The target is dihydroorotate dehydrogenase from rosids, a group of flowering plants. Its binding site spans helices, strands and loops, mixing aromatic and aliphatic side chains with polar and acidic ones.

Target sequence: MAAKEEATASESEEYVYRISTAKEWEELQKDGSIFGGDLDKSSGFIHLSKLDQVRSTLQNFFLNTTLELYLLQVDAKKLGDGLVYEVVDGINSFPHFYGPSGSYIPLPLDAVTKAEKITISNGQFNCNLLN

Starting design, an 85-residue minibinder: QFSKPPDAFGGLAQSIIAHFYRLFRRAAERGDLEGQERVFEGLLASLRVIAESSDYSERARRAAREYIRIYRRDLRAVRRRRRAQ

The two are predicted to dock like this:
Amino acid sequence: MAAKEEATASESEEYVYRISTAKEWEELQKDGSIFGGDLDKSSGFIHLSKLDQVRSTLQNFFLNTTLELYLLQVDAKKLGDGLVYEVVDGINSFPHFYGPSGSYIPLPLDAVTKAEKITISNGQFNCNLLN
Amino acid sequence: QFSKPPDAFGGLAQSIIAHFYRLFRRAAERGDLEGQERVFEGLLASLRVIAESSDYSERARRAAREYIRIYRRDLRAVRRRRRAQ
């Protein structure tokens, strides 16, 4: 009876999250929107995360990083129909942000409700949003 | 003929692969071999961004190189089927 728990995985949450470099966060604040980095450009959409996917993404992609990172909390409602949860094997889903007809559009600053610097202590990534 | 990735690489890689798997399924349902080829080319381009970037961990870069080997085989298989048409 996986349907009950699978149903919650297919529904939107109030927030989605972006792991941004300090440079990206500065550009977002300056320009009012960002297209993201090379990975977003090559993929053709803005990559986002559910809250419970953030720690594993940091651990797998940013372990031992020298980059300064920020966790951006993004209001899912502000992304509207552009926010799509991509399902894998019917179990996990991953938020993506698309423009109309799957176009590549920038993430707006107006959707960001919090931004917190991610600190690293004893191999653990921390910020208030992750507690 | 879209190979299943090894477990446990994490959400960003799963997100990329899921996106391209969805596009592959659509092309496959139409019998669109050209579309299938384009899907693998796009997936490989994204994996190369990870494999070649100093912004990501050594673990992520190594995993991306392994995925590139896997999906290059899948791409070659699609190209062989196109030539047999």
């Amino acid at each position: 009876m996986a349907a009950k728990e699978e149903a919650t995985a297919s529904e939107s949450e109030e927030y989605v999250y972006r792991i941004s470099t300090a440079k990206e966060w500065e550009e977002l604040q300056k320009d009012g929107s960002i297209f993201g980095g090379d990975l977003d450009k090559s993929s053709g959409f803005i990559h986002l995360s559910k809250l419970d996917q953030v720690r594993s993404t940091l651990q797998n992609f940013f372990l031992n990083t020298t980059l300064e990172l920020y966790l951006l909390q993004v209001d899912a409602k502000k992304l509207g129909d552009g926010l799509v949860y991509e399902v894998v094997d019917g179990i996990n889903s991953f938020p993506h942000f698309y423009g109309p007809s799957g176009s590549y559009i920038p993430l707006p600053l107006d959707a960001v409700t919090k931004a917190e610097k991610i600190t690293i202590s004893n191999g653990q990534f921390n910020c208030n949003l992750l507690n | 003929q879209f190979s299943k990735p090894p477990d446990a690489f994490g959400g960003l890689a799963q997100s990329i692969i899921a996106h391209f798997y969805r596009l592959f399924r659509r092309a496959a349902e139409r019998g669109d071999l050209e579309g299938q080829e384009r899907v693998f080319e796009g997936l490989l381009a994204s994996l190369r961004v990870i494999a070649e970037s100093s912004d990501y961990s050594e673990r992520a870069r190594r995993a991306a190189r392994e995925y590139i080997r896997i999906y290059r085989r899948d791409l070659r298989a699609v190209r062989r089927r196109r030539r047999a048409q």

The binder's first helix lies against target His47, Phe94, His96 and Tyr98, and its second meets target Leu39, Ser42 and Ser43. Several parts of the binder converge on target Phe61. All structures and binding changes here come from a computational assessment of predicted interfaces, not from measurement. Each mutant alters the baseline, meaning the best binder so far.

## Mutant 1

Were the binder to take on S46H, the predicted result would be a large loss of binding. Binder Ser46 hydrogen-bonds to target Ser42 and Ser43. Histidine still engages both, but binder Leu12 and Ile16 lose touch with target His47, suggesting that the bulkier ring shifts the binder.

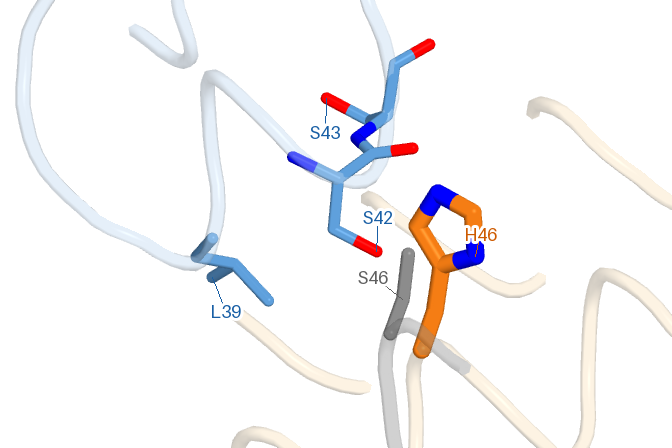
S46H beside target Leu39, Ser42 and Ser43, with the old side chain gray, the new one orange and target residues blue. The close-ups each come from a single predicted structure, whose polar contacts are dashed; the description keeps to bonds found in a majority of the models.

## Mutant 2

S46A+D55E is likely a wash. Alanine gives up the hydrogen bonds to the target serines, while glutamate rests against target Leu67 as aspartate does. Those bonds may be dispensable, unless the second mutation hides their loss.

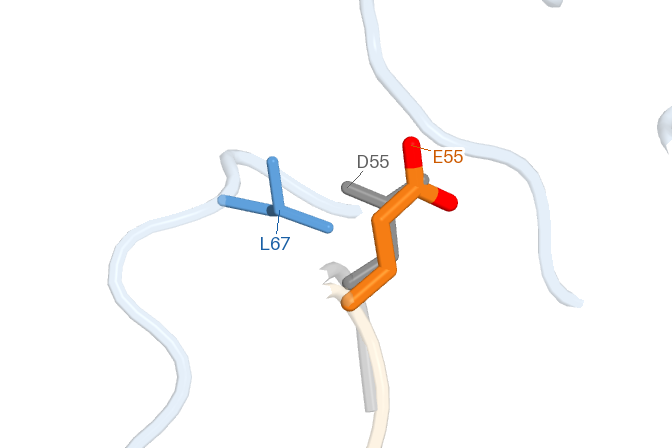
D55E beside target Leu67.

## Mutant 3

The D7N+I17K mutant is predicted to bind better, and it becomes the baseline. Neither position steadily touches the target, before or after. Elsewhere, binder Gln14 replaces Ala18 against target Val88, but such small rearrangements do not explain the gain.

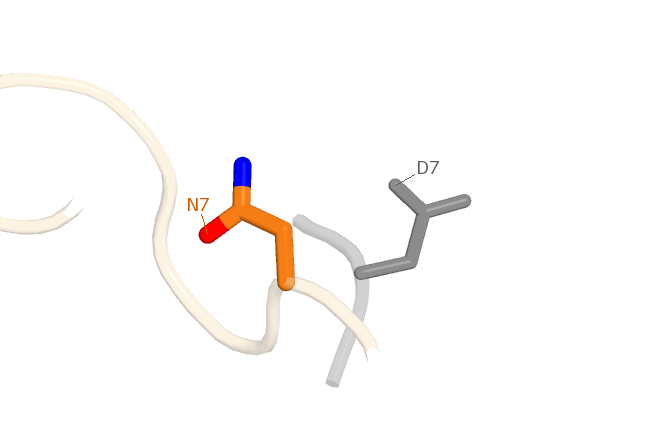
D7N, with no target residue near enough to draw.

## Mutant 4

Relative to the baseline, A8P+F9L+L12H+I70M leaves the modelled association about the same and is not kept. Binder Leu9 retains the backbone hydrogen bond to target Asn60, and binder His12 still reaches target Leu39 and Phe61, which may explain the tolerance. The other mutations lie off the interface.

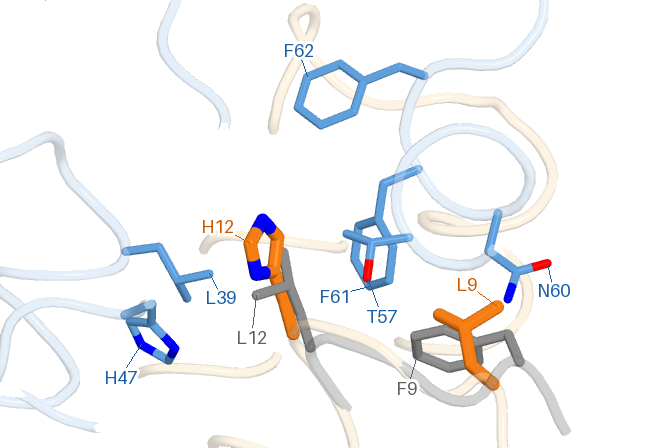
L12H and F9L among target Leu39, His47, Thr57, Asn60 and Phe61.

## Mutant 5

With G10I+L12Y+V49R+Y56I, the expected result is a large loss of binding. No reliable bound arrangement emerges, so the new contacts are unknown. Added bulk near target Leu39 and Phe61 could be responsible, as could losing the binder's Tyr56 ring.

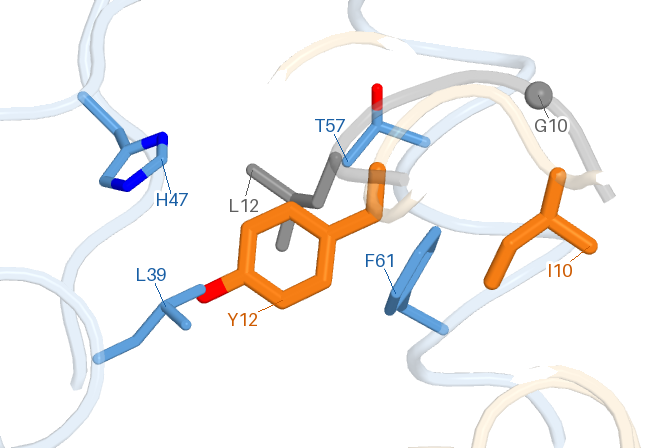
L12Y and G10I, overlaid on the baseline pose, near target Leu39, His47, Thr57 and Phe61.

## Mutant 6

L12V+A13G+R22L+A60T is likely a major setback, and the binder cannot be placed with confidence. Replacing binder Arg22 removes the charge that pairs with target Glu86, and glycine tends to destabilize helices, but no single cause can be isolated.

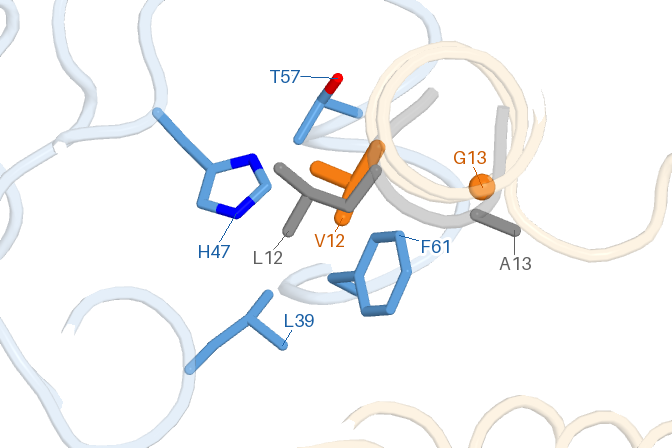
L12V and A13G near target Leu39, His47, Thr57 and Phe61.

## Mutant 7

The L12M+A13V+S15T+S57W mutant is expected to bind far worse, and its position on the target is uncertain. In the baseline, binder Ser57 hydrogen-bonds to the target backbone at Asn60 and Phe61. Tryptophan may not fit so close an approach, though the other mutations could contribute.

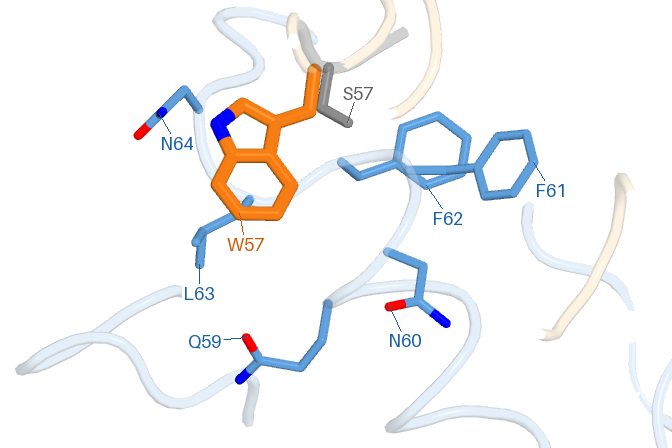
S57W beside target residues Gln59 through Asn64.

## Mutant 8

Compared with the baseline, S15R+A18F+S46D+R59K greatly weakens the predicted association, leaving no dependable complex to inspect. Binder Ser15 and Ala18 are small residues facing the target's strands, so crowding by their larger replacements is plausible.

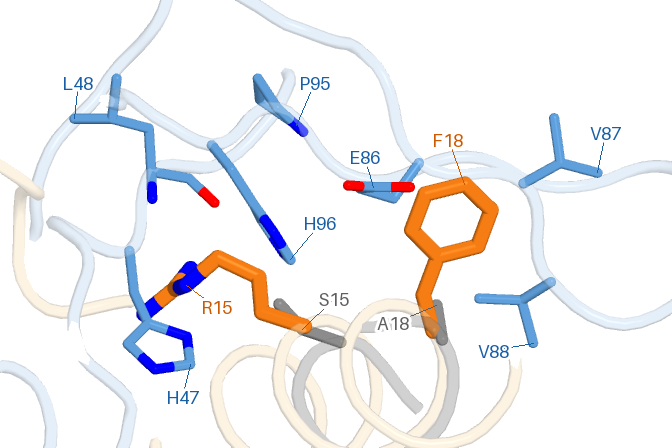
S15R and A18F, overlaid on the baseline pose, near target His47, Glu86, Val88 and His96.

## Mutant 9

Were the binder to adopt L12E+Q14W, predicted binding would fall. Binder Glu12 hydrogen-bonds to target Ser49 but abandons target Leu39 and Phe61, and a charge probably suits these oily surroundings poorly. Binder Trp14 also trades target Phe94 for Asp89, so the cost may be shared.

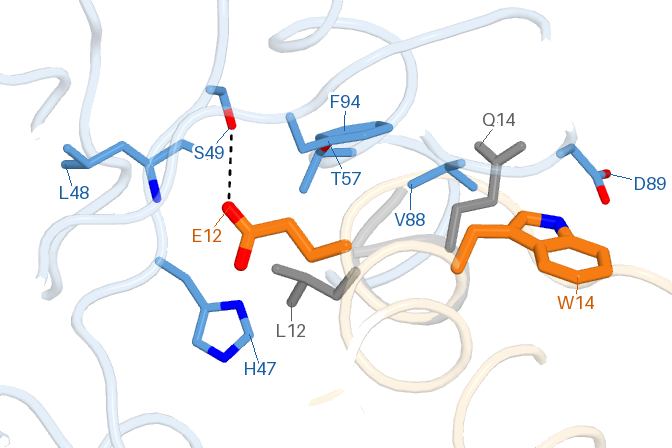
L12E and Q14W with target His47, Ser49, Val88, Asp89 and Phe94.

## Mutant 10

L12F is likely an improvement, and it is carried forward. Phenylalanine keeps leucine's contacts with target Leu39, His47 and Phe61 and extends to target Thr57 and Phe94. This mutation stands alone, so it earns the credit: its ring probably fills the largely aromatic pocket more completely.

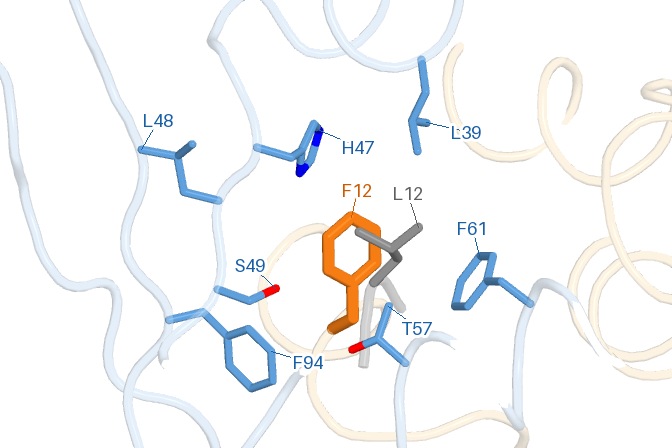
L12F among target Leu39, His47, Thr57, Phe61 and Phe94.

## Mutant 11

The S15R+D55E+S57R+R59L mutant is computed to bind far worse. The new arginines and glutamate all form hydrogen bonds, but binder Leu59 loses the link to target Asn60, and binder Phe12 parts from target Phe94. New bonds need not pay off, since confining long, charged side chains can cost more than it returns.

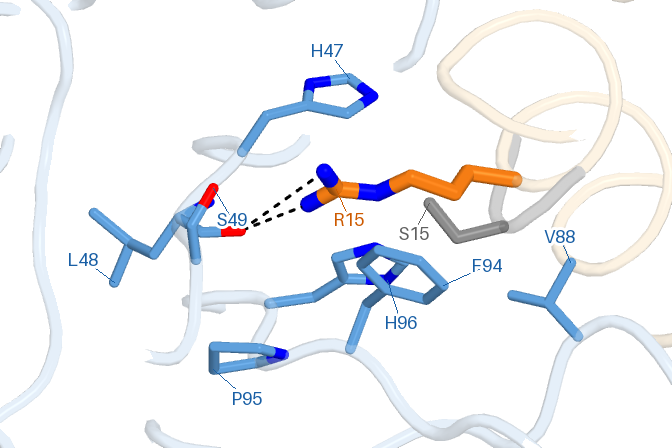
S15R among target His47, Leu48, Val88, Phe94 and His96.

## Mutant 12

Against the baseline, R22Q+A45Q+Y56F+R59M sharply weakens the modelled association. Binder Gln22 reaches the backbone of target Val87 but loses the salt bridge to target Glu86 and the hydrogen bond to target Tyr98. Binder Met59 touches target Asn60 without bonding to it. Binder Phe56 keeps its aromatic contacts, which makes the missing arginines the likelier cause.

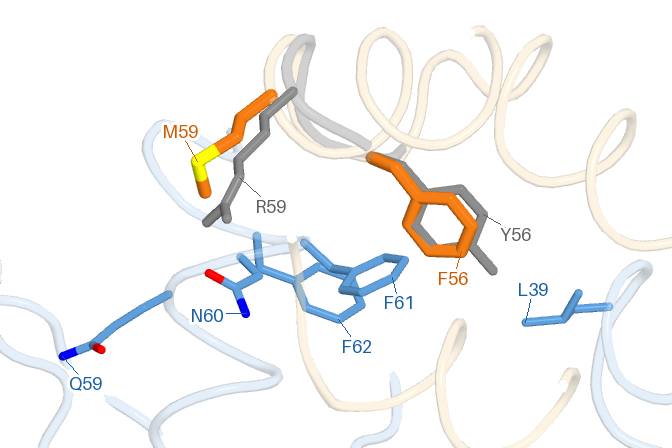
Y56F and R59M near target Asn60, Phe61 and Phe62.

## Mutant 13

With F12L+Q14D+I16T+F24Y, the predicted result is improved binding, giving a new baseline. Binder Thr16 hydrogen-bonds to target His47, which isoleucine could only lean on, and binder Ser15 adds a backbone bond to target His96. These gains may outweigh the return to leucine at binder position 12 and the repulsion between binder Asp14 and target Asp89. Binder Tyr24 makes no lasting contact. The credit belongs to the set as a whole.

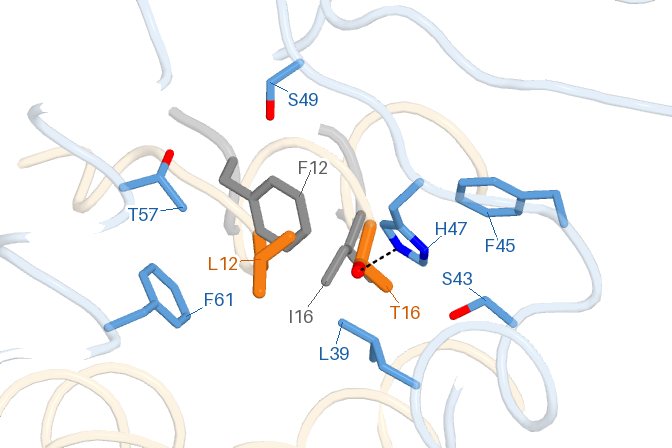
F12L and I16T near target Leu39, Phe45, His47 and Phe61.

## Mutant 14

K4L+N7A+A13F+K17I likely makes little difference, so the baseline stands. Binder Lys17, which by now forms a salt bridge with target Asp89, loses it on becoming isoleucine, while binder Phe13 gains contact with target Phe61. The effects may cancel, or each may be small.

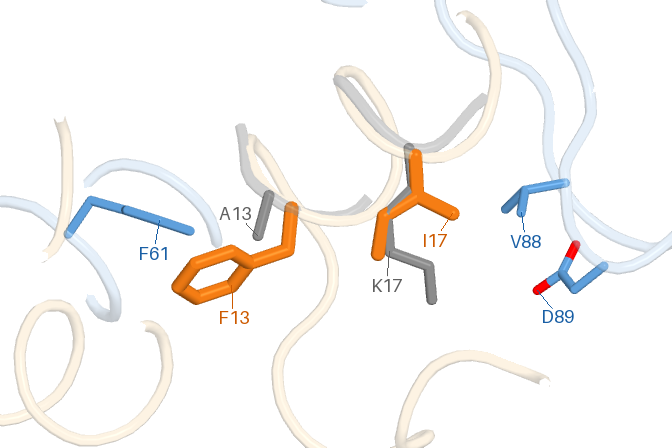
K17I and A13F with target Phe61, Val88 and Asp89.

## Mutant 15

The F9L+V49F mutant is predicted to bind far worse, with no trustworthy placement. Because F9L is tolerated in mutant 4, suspicion falls on V49F, whose ring may be too large to sit against target Asp38 and Leu39.

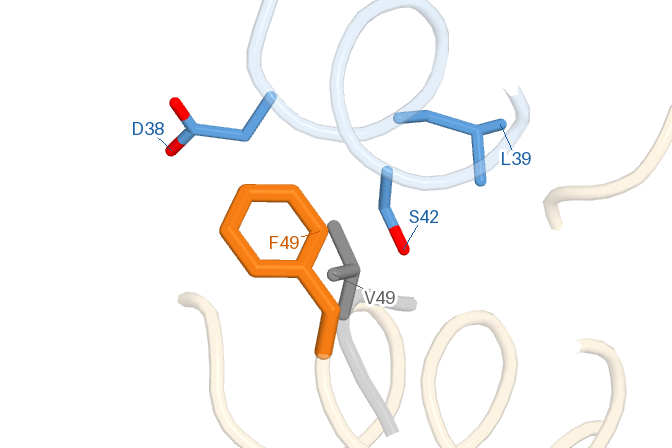
V49F, overlaid on the baseline pose, beside target Asp38, Leu39 and Ser42.

## Mutant 16

Relative to the baseline, L12V+A60E greatly weakens the computed association, and the bound geometry is unresolved. Both original residues touch target Phe61. Valine shortens one nonpolar contact and glutamate puts a charge at the other, so either could do the damage.

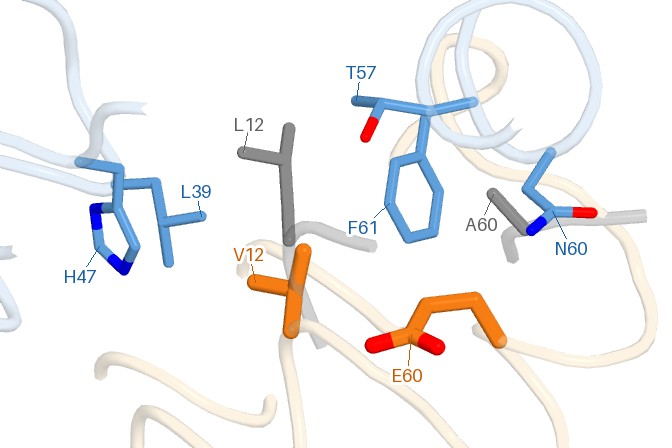
L12V and A60E near target Leu39, Asn60 and Phe61.

## Mutant 17

Were the binder to carry S15Y, a large loss of binding would be expected. Tyrosine touches target His47, Phe61 and Phe94 but forfeits serine's side-chain hydrogen bond to target His96. Binder Phe9 also loses its packing against target Asn60 and Phe61, and binder Leu12 leaves target Leu39, suggesting that the ring displaces its neighbors.

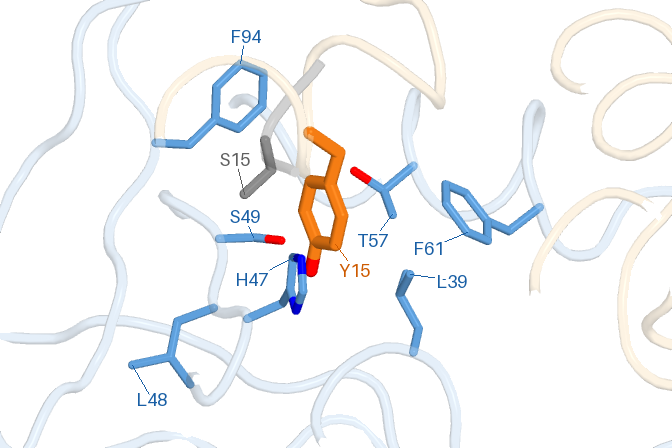
S15Y among target Leu39, His47, Phe61 and Phe94.

## Mutant 18

P5L+V49K+I50V+R59P is likely a severe setback, and no credible complex results. Lysine may crowd target Leu39, valine offers less surface to target Phe61, and proline removes the side chain that bonds to target Asn60. Their effects cannot be separated.

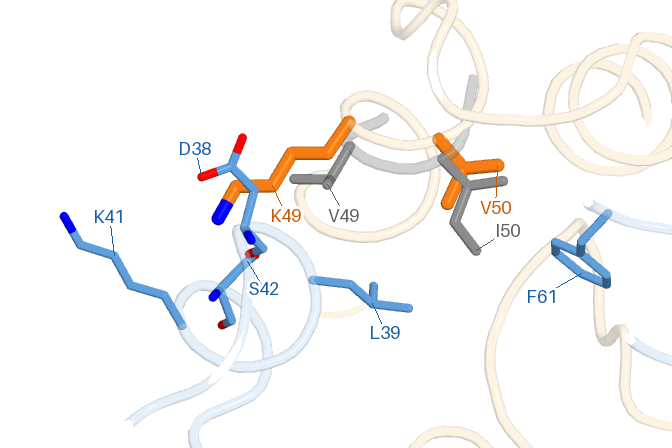
V49K and I50V, overlaid on the baseline pose, near target Asp38, Leu39 and Phe61.

## What the target wants

The best design is mutant 13, predicted to bind far better than the start and with a confidently modelled interface. It carries D7N+Q14D+I16T+I17K+F24Y, with position 12 back at leucine.

Final sequence: QFSKPPNAFGGLADSTKAHFYRLYRRAAERGDLEGQERVFEGLLASLRVIAESSDYSERARRAAREYIRIYRRDLRAVRRRRRAQ

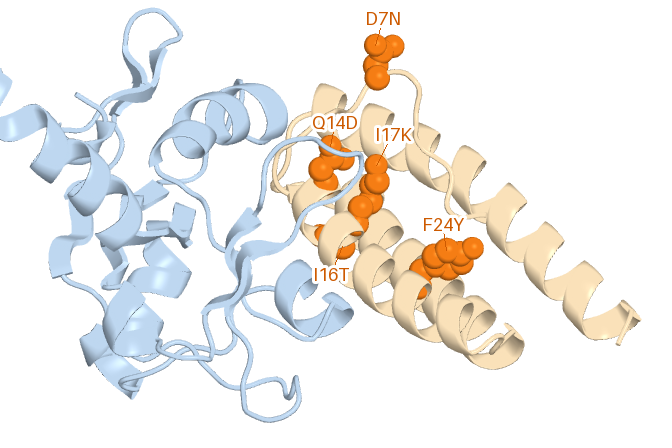
The final complex, with the target pale blue, the binder pale orange and side chains that differ from the start as orange spheres.

The predictions favor a nonpolar cover over target Leu39 and Phe61, supplied by binder Phe9, Leu12, Val49, Ile50, Tyr56 and Ala60. At binder position 12, phenylalanine beats leucine in the only direct comparison, although leucine serves in the best design.

Around this core, they favor small polar binder residues: Ser15 for target His96, Thr16 for target His47, and Ser57 for the target backbone. Binder position 46 appears to need small size more than hydrogen bonding. Farther out, binder Arg22 pairs with target Glu86, binder His19 bonds to target Tyr98, and binder Arg59 bonds to target Asn60.

The clearest things to avoid are bulky rings at binder positions 15 and 46, each tested alone. Less certainly, because the evidence comes from combined mutations, the predictions disfavor large residues at binder position 49, valine or glutamate at 12, larger polar residues at 60, and replacing Ser57, Arg22 or Arg59.